The target is a bacterial putative pterin-4-alpha-carbinolamine dehydratase.

Target sequence: MSNLSDKKCIPCHDKSIRPLSSDKVSELLTEVRGWSIVPGGQKIEKQWIVKDFVTAVKFLNEITDVAEEEGHHPDILIENFNHVKVMFYTHNVGGLTENDFIMAAKVDKLFLWNR

Starting antibody Fv, with VH and VL each numbered sequentially: VH: EVQLQESGPSLVKPSQTLSLTCSVTGDSVSLVALSWIRKFPGNKLEYMGYILYSGSTYYHPSLKSRISITRDTSKNQHYLQLSSVTTEDTATYYCANFRGIYWGEGTLVTVSA VL: DIVLTQSPATLSVTPGDSVSLSCRASQSIIFFLHWYQQKSHESPRLLIKYADILESGIPSRFSGSGSGTDFTLSINSVETEDFGMYFCQQKFSDPRTFGGGTKLEIK

Modelled complex:
């Protein structure tokens, strides 16, 4: 059983990186609970409702630290003061790669361990 | 598991350039964002600077005319250069990942005539 | 530069005591305050991030609190392995800065 959160992202400028097949996307989605495909099929997203705005901003900062270290960055939205939405996609391939799911797993782990 | 190790000379003469290497080993290949910290005699810590994933650097203002932080991602190595050293630069030098979770063992550099 | 003032400089305690270490910032850093432990002959170890978030793998007897300018690291029932130096560090503004440290020692 492979744990996605323990894996390292492949640099996004690596020419060998390719979009995942829909079968592989479906498989990896089973490993990241609560993430869903955005309509259009090229991104995944998850939303959390947290205690307050300060908690949302702390979570955003924790995600920033992981994303900077891994070199794979999300779209992040805080709305309605305590709703945090995170989206991943691999920009230079115009779709989803294993990196997007690795990052999703790492973000999930941040929320579980620090709450 | 990620491991960081500082290497370089333990003795440097005043006015010379201190050059250190941080080697990154283990299961990780992507520690491209990294920081340098030093600890002076008397337990005072100074955050010297960092390099981000993009290659952008930040340097402590007191060091900005003398410091260079660079990296070679193909070798998993990061480099610190500090020019025109004085005895006040005597310290234990650490590299640490940007998150501050993994630290090298530290290397004592003494600046002495 | 943002100055972090830690107090007390030295805290002598018996294992089993509960203690609090103070870190005060020269201006508001909101919650961008981390706590590190450094034992003799070891590298610093991250304990608490963003004032009150426990780093993975750190014992639950450690906790952090505070915001703005006043921050506290608490150790509930000090164990023998907890003796050493404790540093706060701010990440609000560059240059990032450390406090002067508090030495936790056995009495």
């Amino acid at each position: 059983m492979s744990n996605l959160s323990d894996k390292k992202c492949i640099p996004c400028h690596d020419k060998s990186i390719r979009p995942l097949s829909s079968d592989k996307v479906s498989e990896l989605l089973t490993e990241v609970r609560g993430w869903s495909i955005v309509p259009g099929g090229q991104k995944i997203e998850k939303q959390w409702i947290v205690k307050d705005f300060v908690t949302a901003v702390k979570f955003l900062n924790e995600i920033t630290d992981v994303a900077e270290e891994e070199g794979h960055h999300p779209d992040i939205l805080i709305e309605n003061f305590n709703h945090v939405k995170v989206m991943f996609y691999t920009h230079n391939v115009g779709g989803l790669t294993e990196n997007d799911f690795i990052m999703a797993a790492k973000v999930d782990k941040l929320f579980l361990w620090n709450r | 598991e990620v491991q960081l190790q500082e290497s370089g000379p333990s003795l440097v003469k005043p006015s010379q350039t201190l050059s250190l290497t941080c080697s990154v080993t283990g299961d990780s290949v992507s520690l491209v964002a990294l920081s340098w910290i030093r600890k002076f005699p008397g337990n005072k810590l100074e955050y010297m600077g960092y390099i981000l994933y993009s290659g952008s650097t930040y340097y402590h203002p007191s060091l900005k005319s003398r410091i260079s932080i660079t990296r070679d991602t193909s070798k998993n190595q990061h480099y610190l250069q500090l020019s025109s050293v004085t005895t006040e630069d005597t310290a234990t030098y650490y590299c640490a990942n940007f998150r501050g979770i993994y630290w090298g063992e530290g290397t004592l550099v003494t600046v002495s005539a | 530069d943002i100055v972090l003032t830690q107090s007390p400089a030295t805290l002598s305690v018996t294992p089993g005591d509960s203690v609090s270490l103070s870190c005060r910032a020269s201006q508001s850093i909101i919650f961008f305050l981390h706590w590190y432990q450094q034992k003799s002959h070891e590298s610093p170890r991250l304990l608490i991030k963003y004032a009150d978030i426990l780093e993975s793998g750190i014992p639950s007897r450690f906790s952090g609190s505070g915001s703005g300018t006043d921050f506290t690291l608490s150790i509930n029932s000090v164990e023998t392995e907890d003796f050493g130096m404790y540093f706060c560090q701010q990440k609000f503004s560059d240059p990032r800065t450390f406090g002067g440290g508090t030495k936790l020692e056995i009495k």

All structures and binding outcomes here come from computational predictions, not from measurements.

## Design 1: VH 54 and 97, VL 50

The substitutions are VH serine 54 to threonine, VH asparagine 97 to arginine and VL tyrosine 50 to arginine. Ser54 grazes target Glu68, Asn97 hydrogen-bonds to target Glu69, and Tyr50 lies against target Lys58, Asn61 and Glu62 while hydrogen-bonding to Asp65.

Predicted affinity is much lower, and no reliable complex emerges to show why. The starting antibody remains the template, the best design so far.

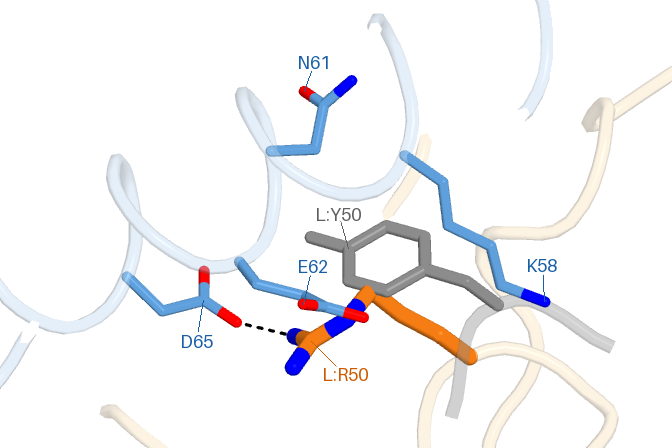
VL tyrosine 50 (gray) to arginine (orange), with target Lys58, Asn61, Glu62 and Asp65 (blue). Dashes in these pictures mark polar contacts in a single prediction; only those that persist from model to model count as bonds in the text.

## Design 2: VH 53, VL 49 and 52

This design changes VH tyrosine 53 to lysine, VL lysine 49 to asparagine and VL aspartate 52 to glutamine. Tyr53 contacts target Glu68 and Gly71, while Lys49 and Asp52 form salt bridges with target Glu62 and Lys58, respectively.

Predicted binding is greatly reduced. The antibody cannot be placed reliably, possibly because both charge pairs are removed.

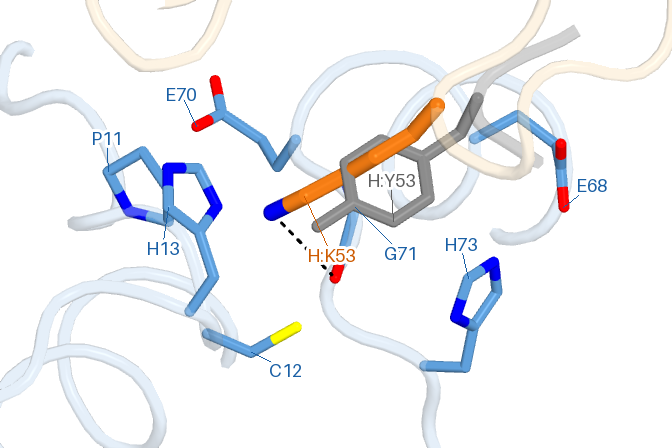
VH tyrosine 53 to lysine, near target His13, Glu68 and Gly71.

## Design 3: VH 32 and 98

VH valine 32 to serine accompanies VH phenylalanine 98 to tyrosine. Val32 has no consistent target contact, and Phe98 rests against target Glu68.

The predicted effect is positive, making this the template. Tyr98 still meets Glu68, Ser32 finds no steady partner, and VH Leu52 and Tyr53 lose interactions with Glu68, so the contacts do not explain the gain.

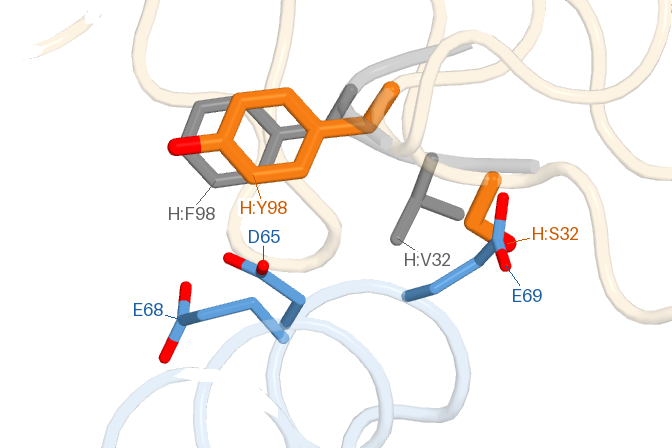
VH phenylalanine 98 to tyrosine and valine 32 to serine, with target Asp65, Glu68 and Glu69.

## Design 4: VH 30 and 98

The substitutions are VH serine 30 to threonine and VH tyrosine 98 to phenylalanine. The old residues touch target Lys8 and Glu68, respectively.

This is a poorer predicted binder than the template. Thr30 only brushes Lys8, while Phe98 keeps the Glu68 contact. Either threonine's branching or the missing tyrosine hydroxyl could be responsible.

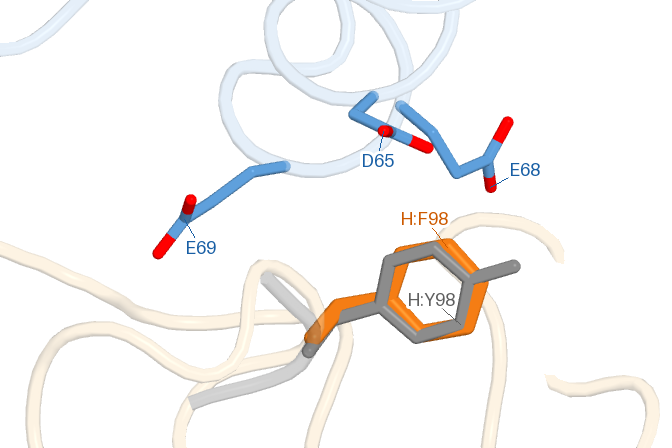
VH tyrosine 98 to phenylalanine, with target Asp65, Glu68 and Glu69.

## Design 5: VL 52 and 54

VL aspartate 52 to glutamate is paired with VL leucine 54 to alanine. Asp52 forms a salt bridge with target Lys58, and Leu54 skims target Trp113 and Asn114.

Predicted affinity is far lower. Glu52 keeps the bridge, while Ala54 has no consistent contact. The longer acid may fit poorly, or leucine may support the loop's shape.

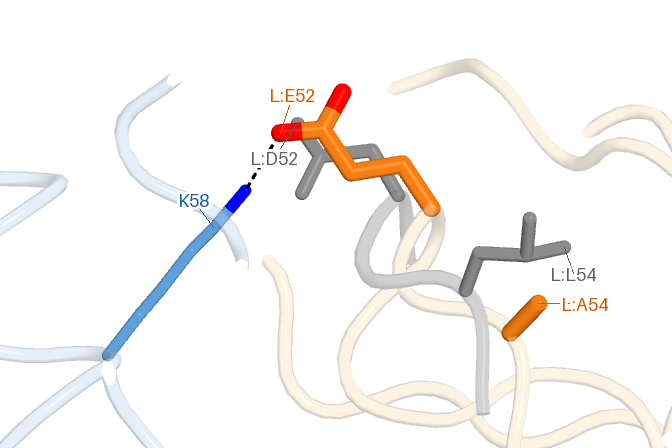
VL aspartate 52 to glutamate and leucine 54 to alanine, with target Lys58.

## Design 6: VH 52, VL 31

This design changes VH leucine 52 to lysine and VL phenylalanine 31 to arginine. Leu52 grazes target Glu68, and Phe31 covers target Val54, Val57 and Lys58.

The predicted effect is strongly negative, with no dependable binding arrangement. Arginine probably suits the two hydrophobic valines poorly, though the lysine may contribute.

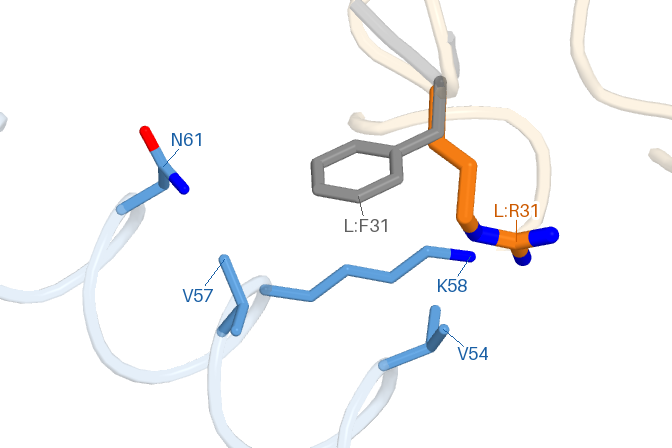
VL phenylalanine 31 to arginine, overlaid on the template's pose, with target Val54, Val57 and Lys58.

## Design 7: VH 53

The only substitution is VH tyrosine 53 to asparagine. The tyrosine lies against target Gly71.

Predicted binding is improved, and this becomes the template. Asn53 keeps the Gly71 contact and adds a hydrogen bond to the backbone of target Glu69. A compact amide appears better placed than a bulky ring to reach that backbone.

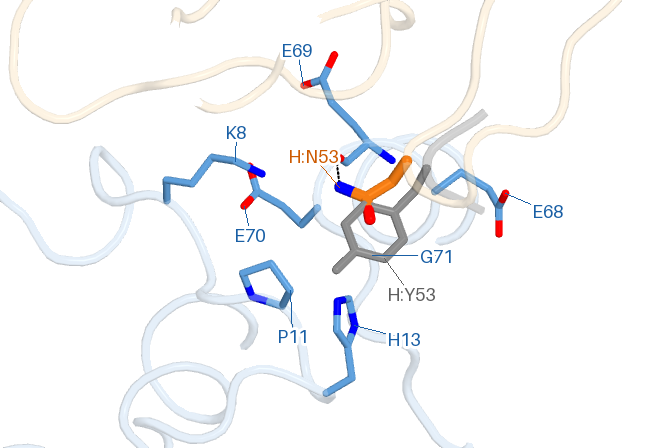
VH tyrosine 53 to asparagine, near target Glu69, Glu70 and Gly71.

## Design 8: VH 31 and 34

VH leucine 31 to isoleucine comes with VH leucine 34 to valine. Leu31 lightly touches target Glu69, and Leu34 has no regular target contact.

Predicted affinity is higher, so both carry forward. Ile31 only grazes target Lys8 and Val34 remains unengaged, but VH Val29 and Ser30 now meet target Asp6, and VH Ser32 hydrogen-bonds to target Glu70. CDR-H1 may settle differently, outweighing the loss of VH Asn53's contact with target Gly71 and VH Asn97's bond to Glu69.

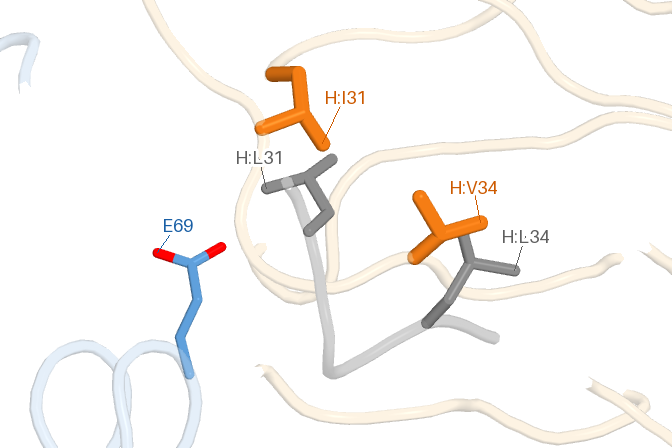
VH leucine 31 to isoleucine and leucine 34 to valine, with target Glu69.

## Design 9: VH 29 and 97, VL 50

The substitutions are VH valine 29 to proline, VH asparagine 97 to glutamine and VL tyrosine 50 to phenylalanine. Val29 touches target Asp6, Asn97 grazes target Glu69, and Tyr50 contacts target Lys58, Asn61, Glu62 and Asp65.

This is a better predicted binder and the new template. Gln97 hydrogen-bonds to Glu69, and Pro29 stays on Asp6, where VH Ser28 and Ser30 add contacts. Phe50 keeps the ring's packing without the Asp65 bond. Glutamine's reach and proline's rigidity may both help.

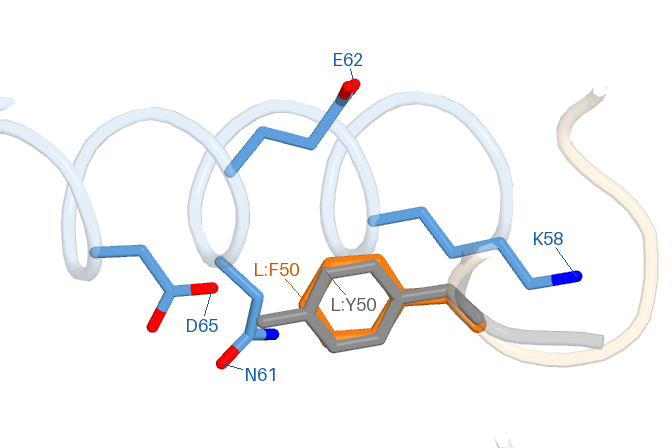
VL tyrosine 50 to phenylalanine, with target Lys58, Asn61, Glu62 and Asp65.

## Design 10: VH 98

This design changes only VH tyrosine 98 to arginine. The template's ring rests on target Glu69.

Predicted binding is sharply reduced. Arg98 forms salt bridges with target Asp65 and Glu69, but VH Gln97 loses its Glu69 bond. VL Lys91 and VH Arg99 already pair with these acids, so another positive charge may disrupt the network.

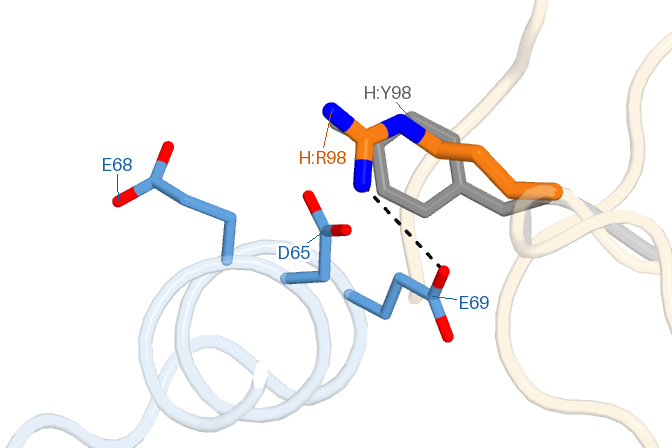
VH tyrosine 98 to arginine, with target Asp65, Glu68 and Glu69.

## Design 11: VH 97, VL 50

VH glutamine 97 to arginine joins VL phenylalanine 50 to tryptophan. Gln97 bonds to target Glu69, and Phe50 covers target Lys58, Asn61 and Glu62.

Predicted affinity is much lower. Arg97 pairs with Glu69 but approaches target Lys106, while Trp50 adds a hydrogen bond to Glu62. Charge repulsion or the larger ring may outweigh the new bonds.

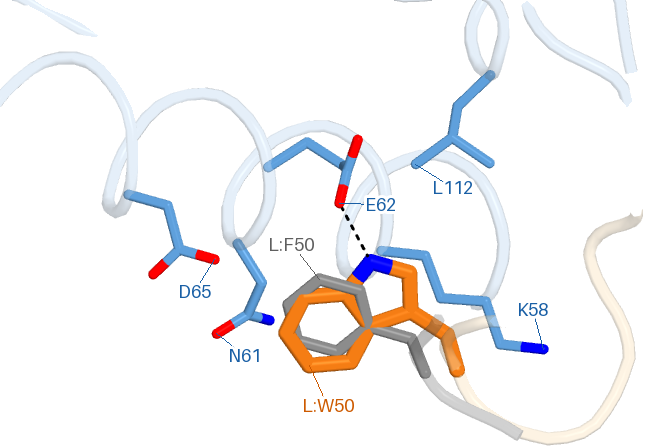
VL phenylalanine 50 to tryptophan, near target Lys58, Asn61 and Glu62.

## Design 12: VL 53

The single substitution is VL isoleucine 53 to aspartate. Isoleucine sits against target Lys58 and Glu62.

The predicted effect is negative. Asp53 gives up that packing and puts a like charge beside Glu62, which loses its salt bridge to VL Lys49. Repulsion is a likely cause.

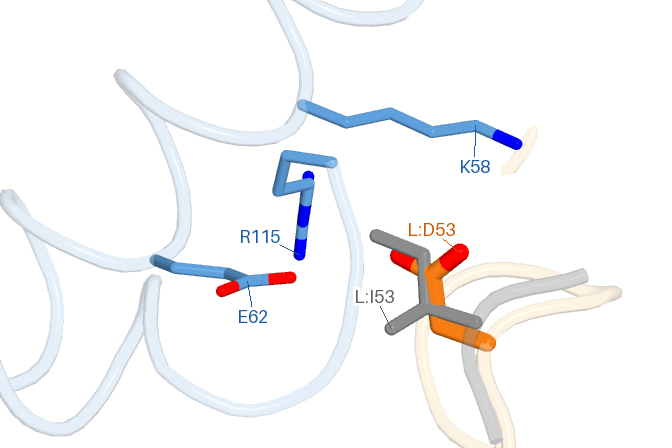
VL isoleucine 53 to aspartate, with target Lys58, Glu62 and Arg115.

## Design 13: VH 52 and 53

This design changes VH leucine 52 to phenylalanine and VH asparagine 53 to serine. Leu52 touches target Glu68, and Asn53 hydrogen-bonds to the target backbone at Cys9, Glu69 and Glu70.

It is a far poorer predicted binder. Phe52 still meets Glu68, and Ser53 bonds to Glu69 and Glu70 but not Cys9. Serine may be too short to link both target segments, or phenylalanine too bulky.

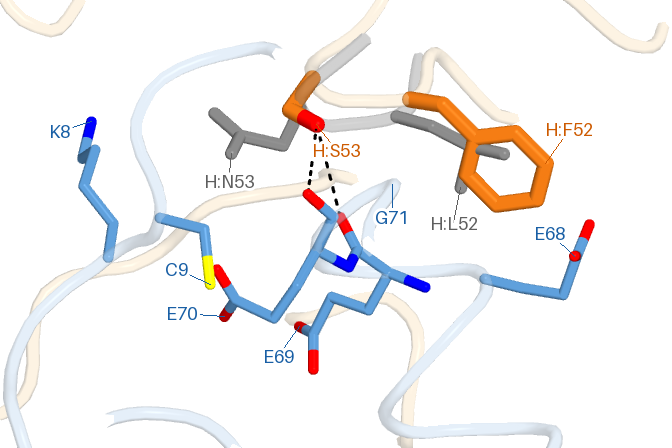
VH asparagine 53 to serine and leucine 52 to phenylalanine, near target Cys9, Glu68, Glu69 and Glu70.

## Design 14: VH 29, VL 52

VH proline 29 to glutamine accompanies VL aspartate 52 to serine. Pro29 touches target Asp6, and Asp52 pairs with target Lys58.

Predicted binding is reduced. Gln29 loses Asp6, VH Ser28 and Ser30 shed contacts, and Ser52 offers Lys58 only a hydrogen bond. Both a looser CDR-H1 and the missing charge could matter.

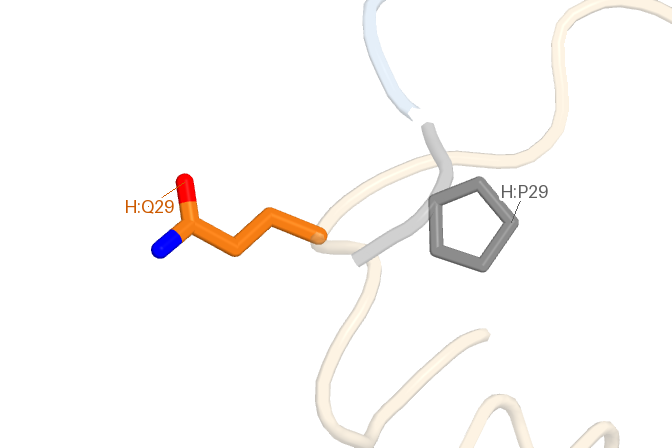
VH proline 29 to glutamine, with the template overlaid on the new pose and no target residue near enough to draw.

## Design 15: VL 52

VL aspartate 52 to histidine alone replaces the salt-bridge partner of target Lys58.

Predicted affinity is lower. His52 hydrogen-bonds to Lys58, which suggests that a largely neutral partner cannot fully replace the acid.

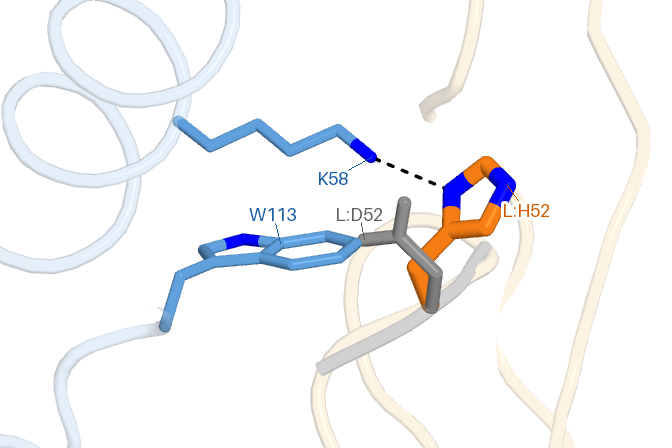
VL aspartate 52 to histidine, with target Lys58 and Trp113.

## Design 16: VH 30, VL 50 and 52

The substitutions are VH serine 30 to asparagine, VL phenylalanine 50 to alanine and VL aspartate 52 to glutamine. Ser30 contacts target Asp6, Lys7 and Lys8. Phe50 covers target Lys58, Asn61 and Glu62, and Asp52 pairs with Lys58.

The predicted effect is strongly negative. Asn30 retains only some of serine's contacts, while Ala50 and Gln52 scarcely reach Lys58. Losing both ring and charge there is probably costly.

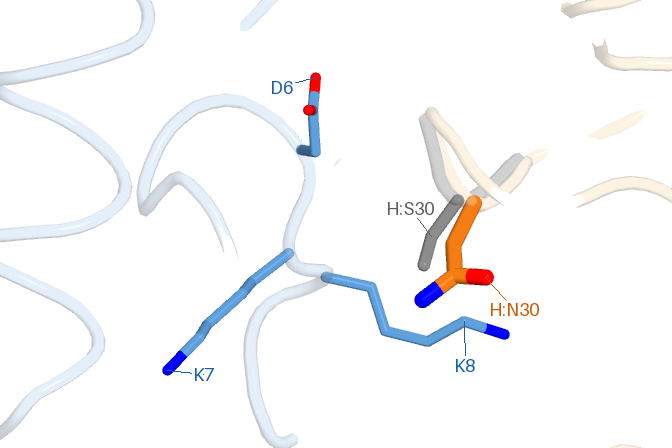
VH serine 30 to asparagine, with target Asp6, Lys7 and Lys8.

## Design 17: VH 32 and 98, VL 50

This design changes VH serine 32 to arginine, VH tyrosine 98 to asparagine and VL phenylalanine 50 to arginine. Ser32 bonds to target Glu70, Tyr98 touches target Glu69, and Phe50 spans target Lys58, Asn61 and Glu62.

Predicted binding is greatly reduced. No trustworthy complex is modelled, so crowding by the arginines and the loss of two rings remain only possible causes.

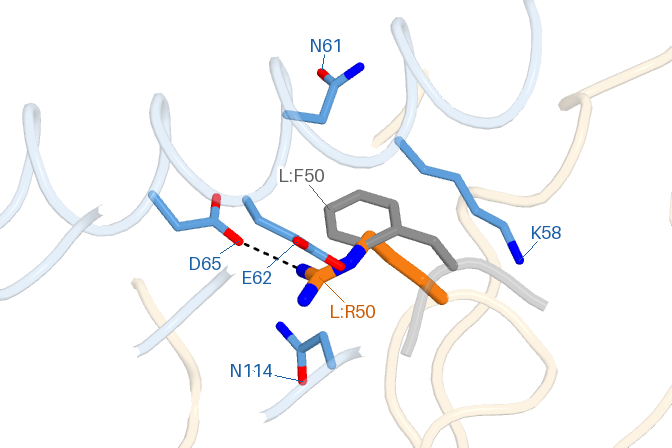
VL phenylalanine 50 to arginine, near target Lys58, Asn61 and Glu62.

## Design 18: VL 50 and 52

VL phenylalanine 50 to valine comes with VL aspartate 52 to tyrosine. Both old residues engage target Lys58, and Phe50 also touches target Asn61 and Glu62.

Predicted affinity is far lower. Val50 reaches only Lys58, while Tyr52 lies against it and hydrogen-bonds to target Thr55. These contacts apparently cannot replace the broader packing and the salt bridge.

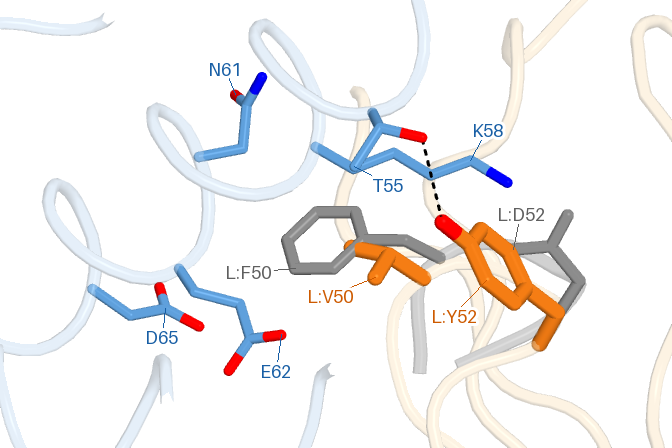
VL phenylalanine 50 to valine and aspartate 52 to tyrosine, near target Thr55, Lys58, Asn61 and Glu62.

## What the predictions favor

Design 9 is the best overall, a far better predicted binder than the start. It carries VH Pro29, Ile31, Ser32, Val34, Asn53, Gln97 and Tyr98, plus VL Phe50.

Final sequence: VH: EVQLQESGPSLVKPSQTLSLTCSVTGDSPSISAVSWIRKFPGNKLEYMGYILNSGSTYYHPSLKSRISITRDTSKNQHYLQLSSVTTEDTATYYCAQYRGIYWGEGTLVTVSA VL: DIVLTQSPATLSVTPGDSVSLSCRASQSIIFFLHWYQQKSHESPRLLIKFADILESGIPSRFSGSGSGTDFTLSINSVETEDFGMYFCQQKFSDPRTFGGGTKLEIK

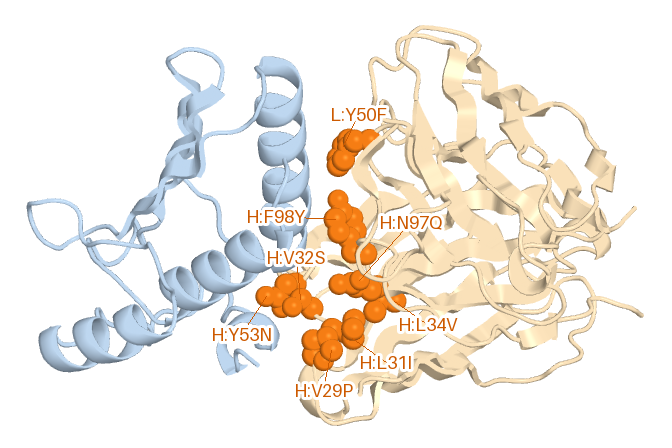
The final complex, with the target pale blue, the binder pale orange and substituted side chains as orange spheres.

On VH, the predictions favor compact polar groups: Asn53 against the target backbone, the only gain traced to one substitution, and Ser30 and Ser32 at target Asp6 and Glu70. Rigid Pro29, neutral Gln97 and aromatic Tyr98 belong to favorable combinations.

On VL, they favor phenylalanines at 31 and 50 along the target helix, hydrophobic Ile53, and aspartate at 52 opposite target Lys58. VL Lys49, VL Lys91 and VH Arg99 already pair with target Glu62, Asp65 and Glu69, and every design that adds arginine or lysine fares much worse. The predictions therefore argue against extra positive charge, an acid at VL 53, and giving up the ring and aspartate around target Lys58.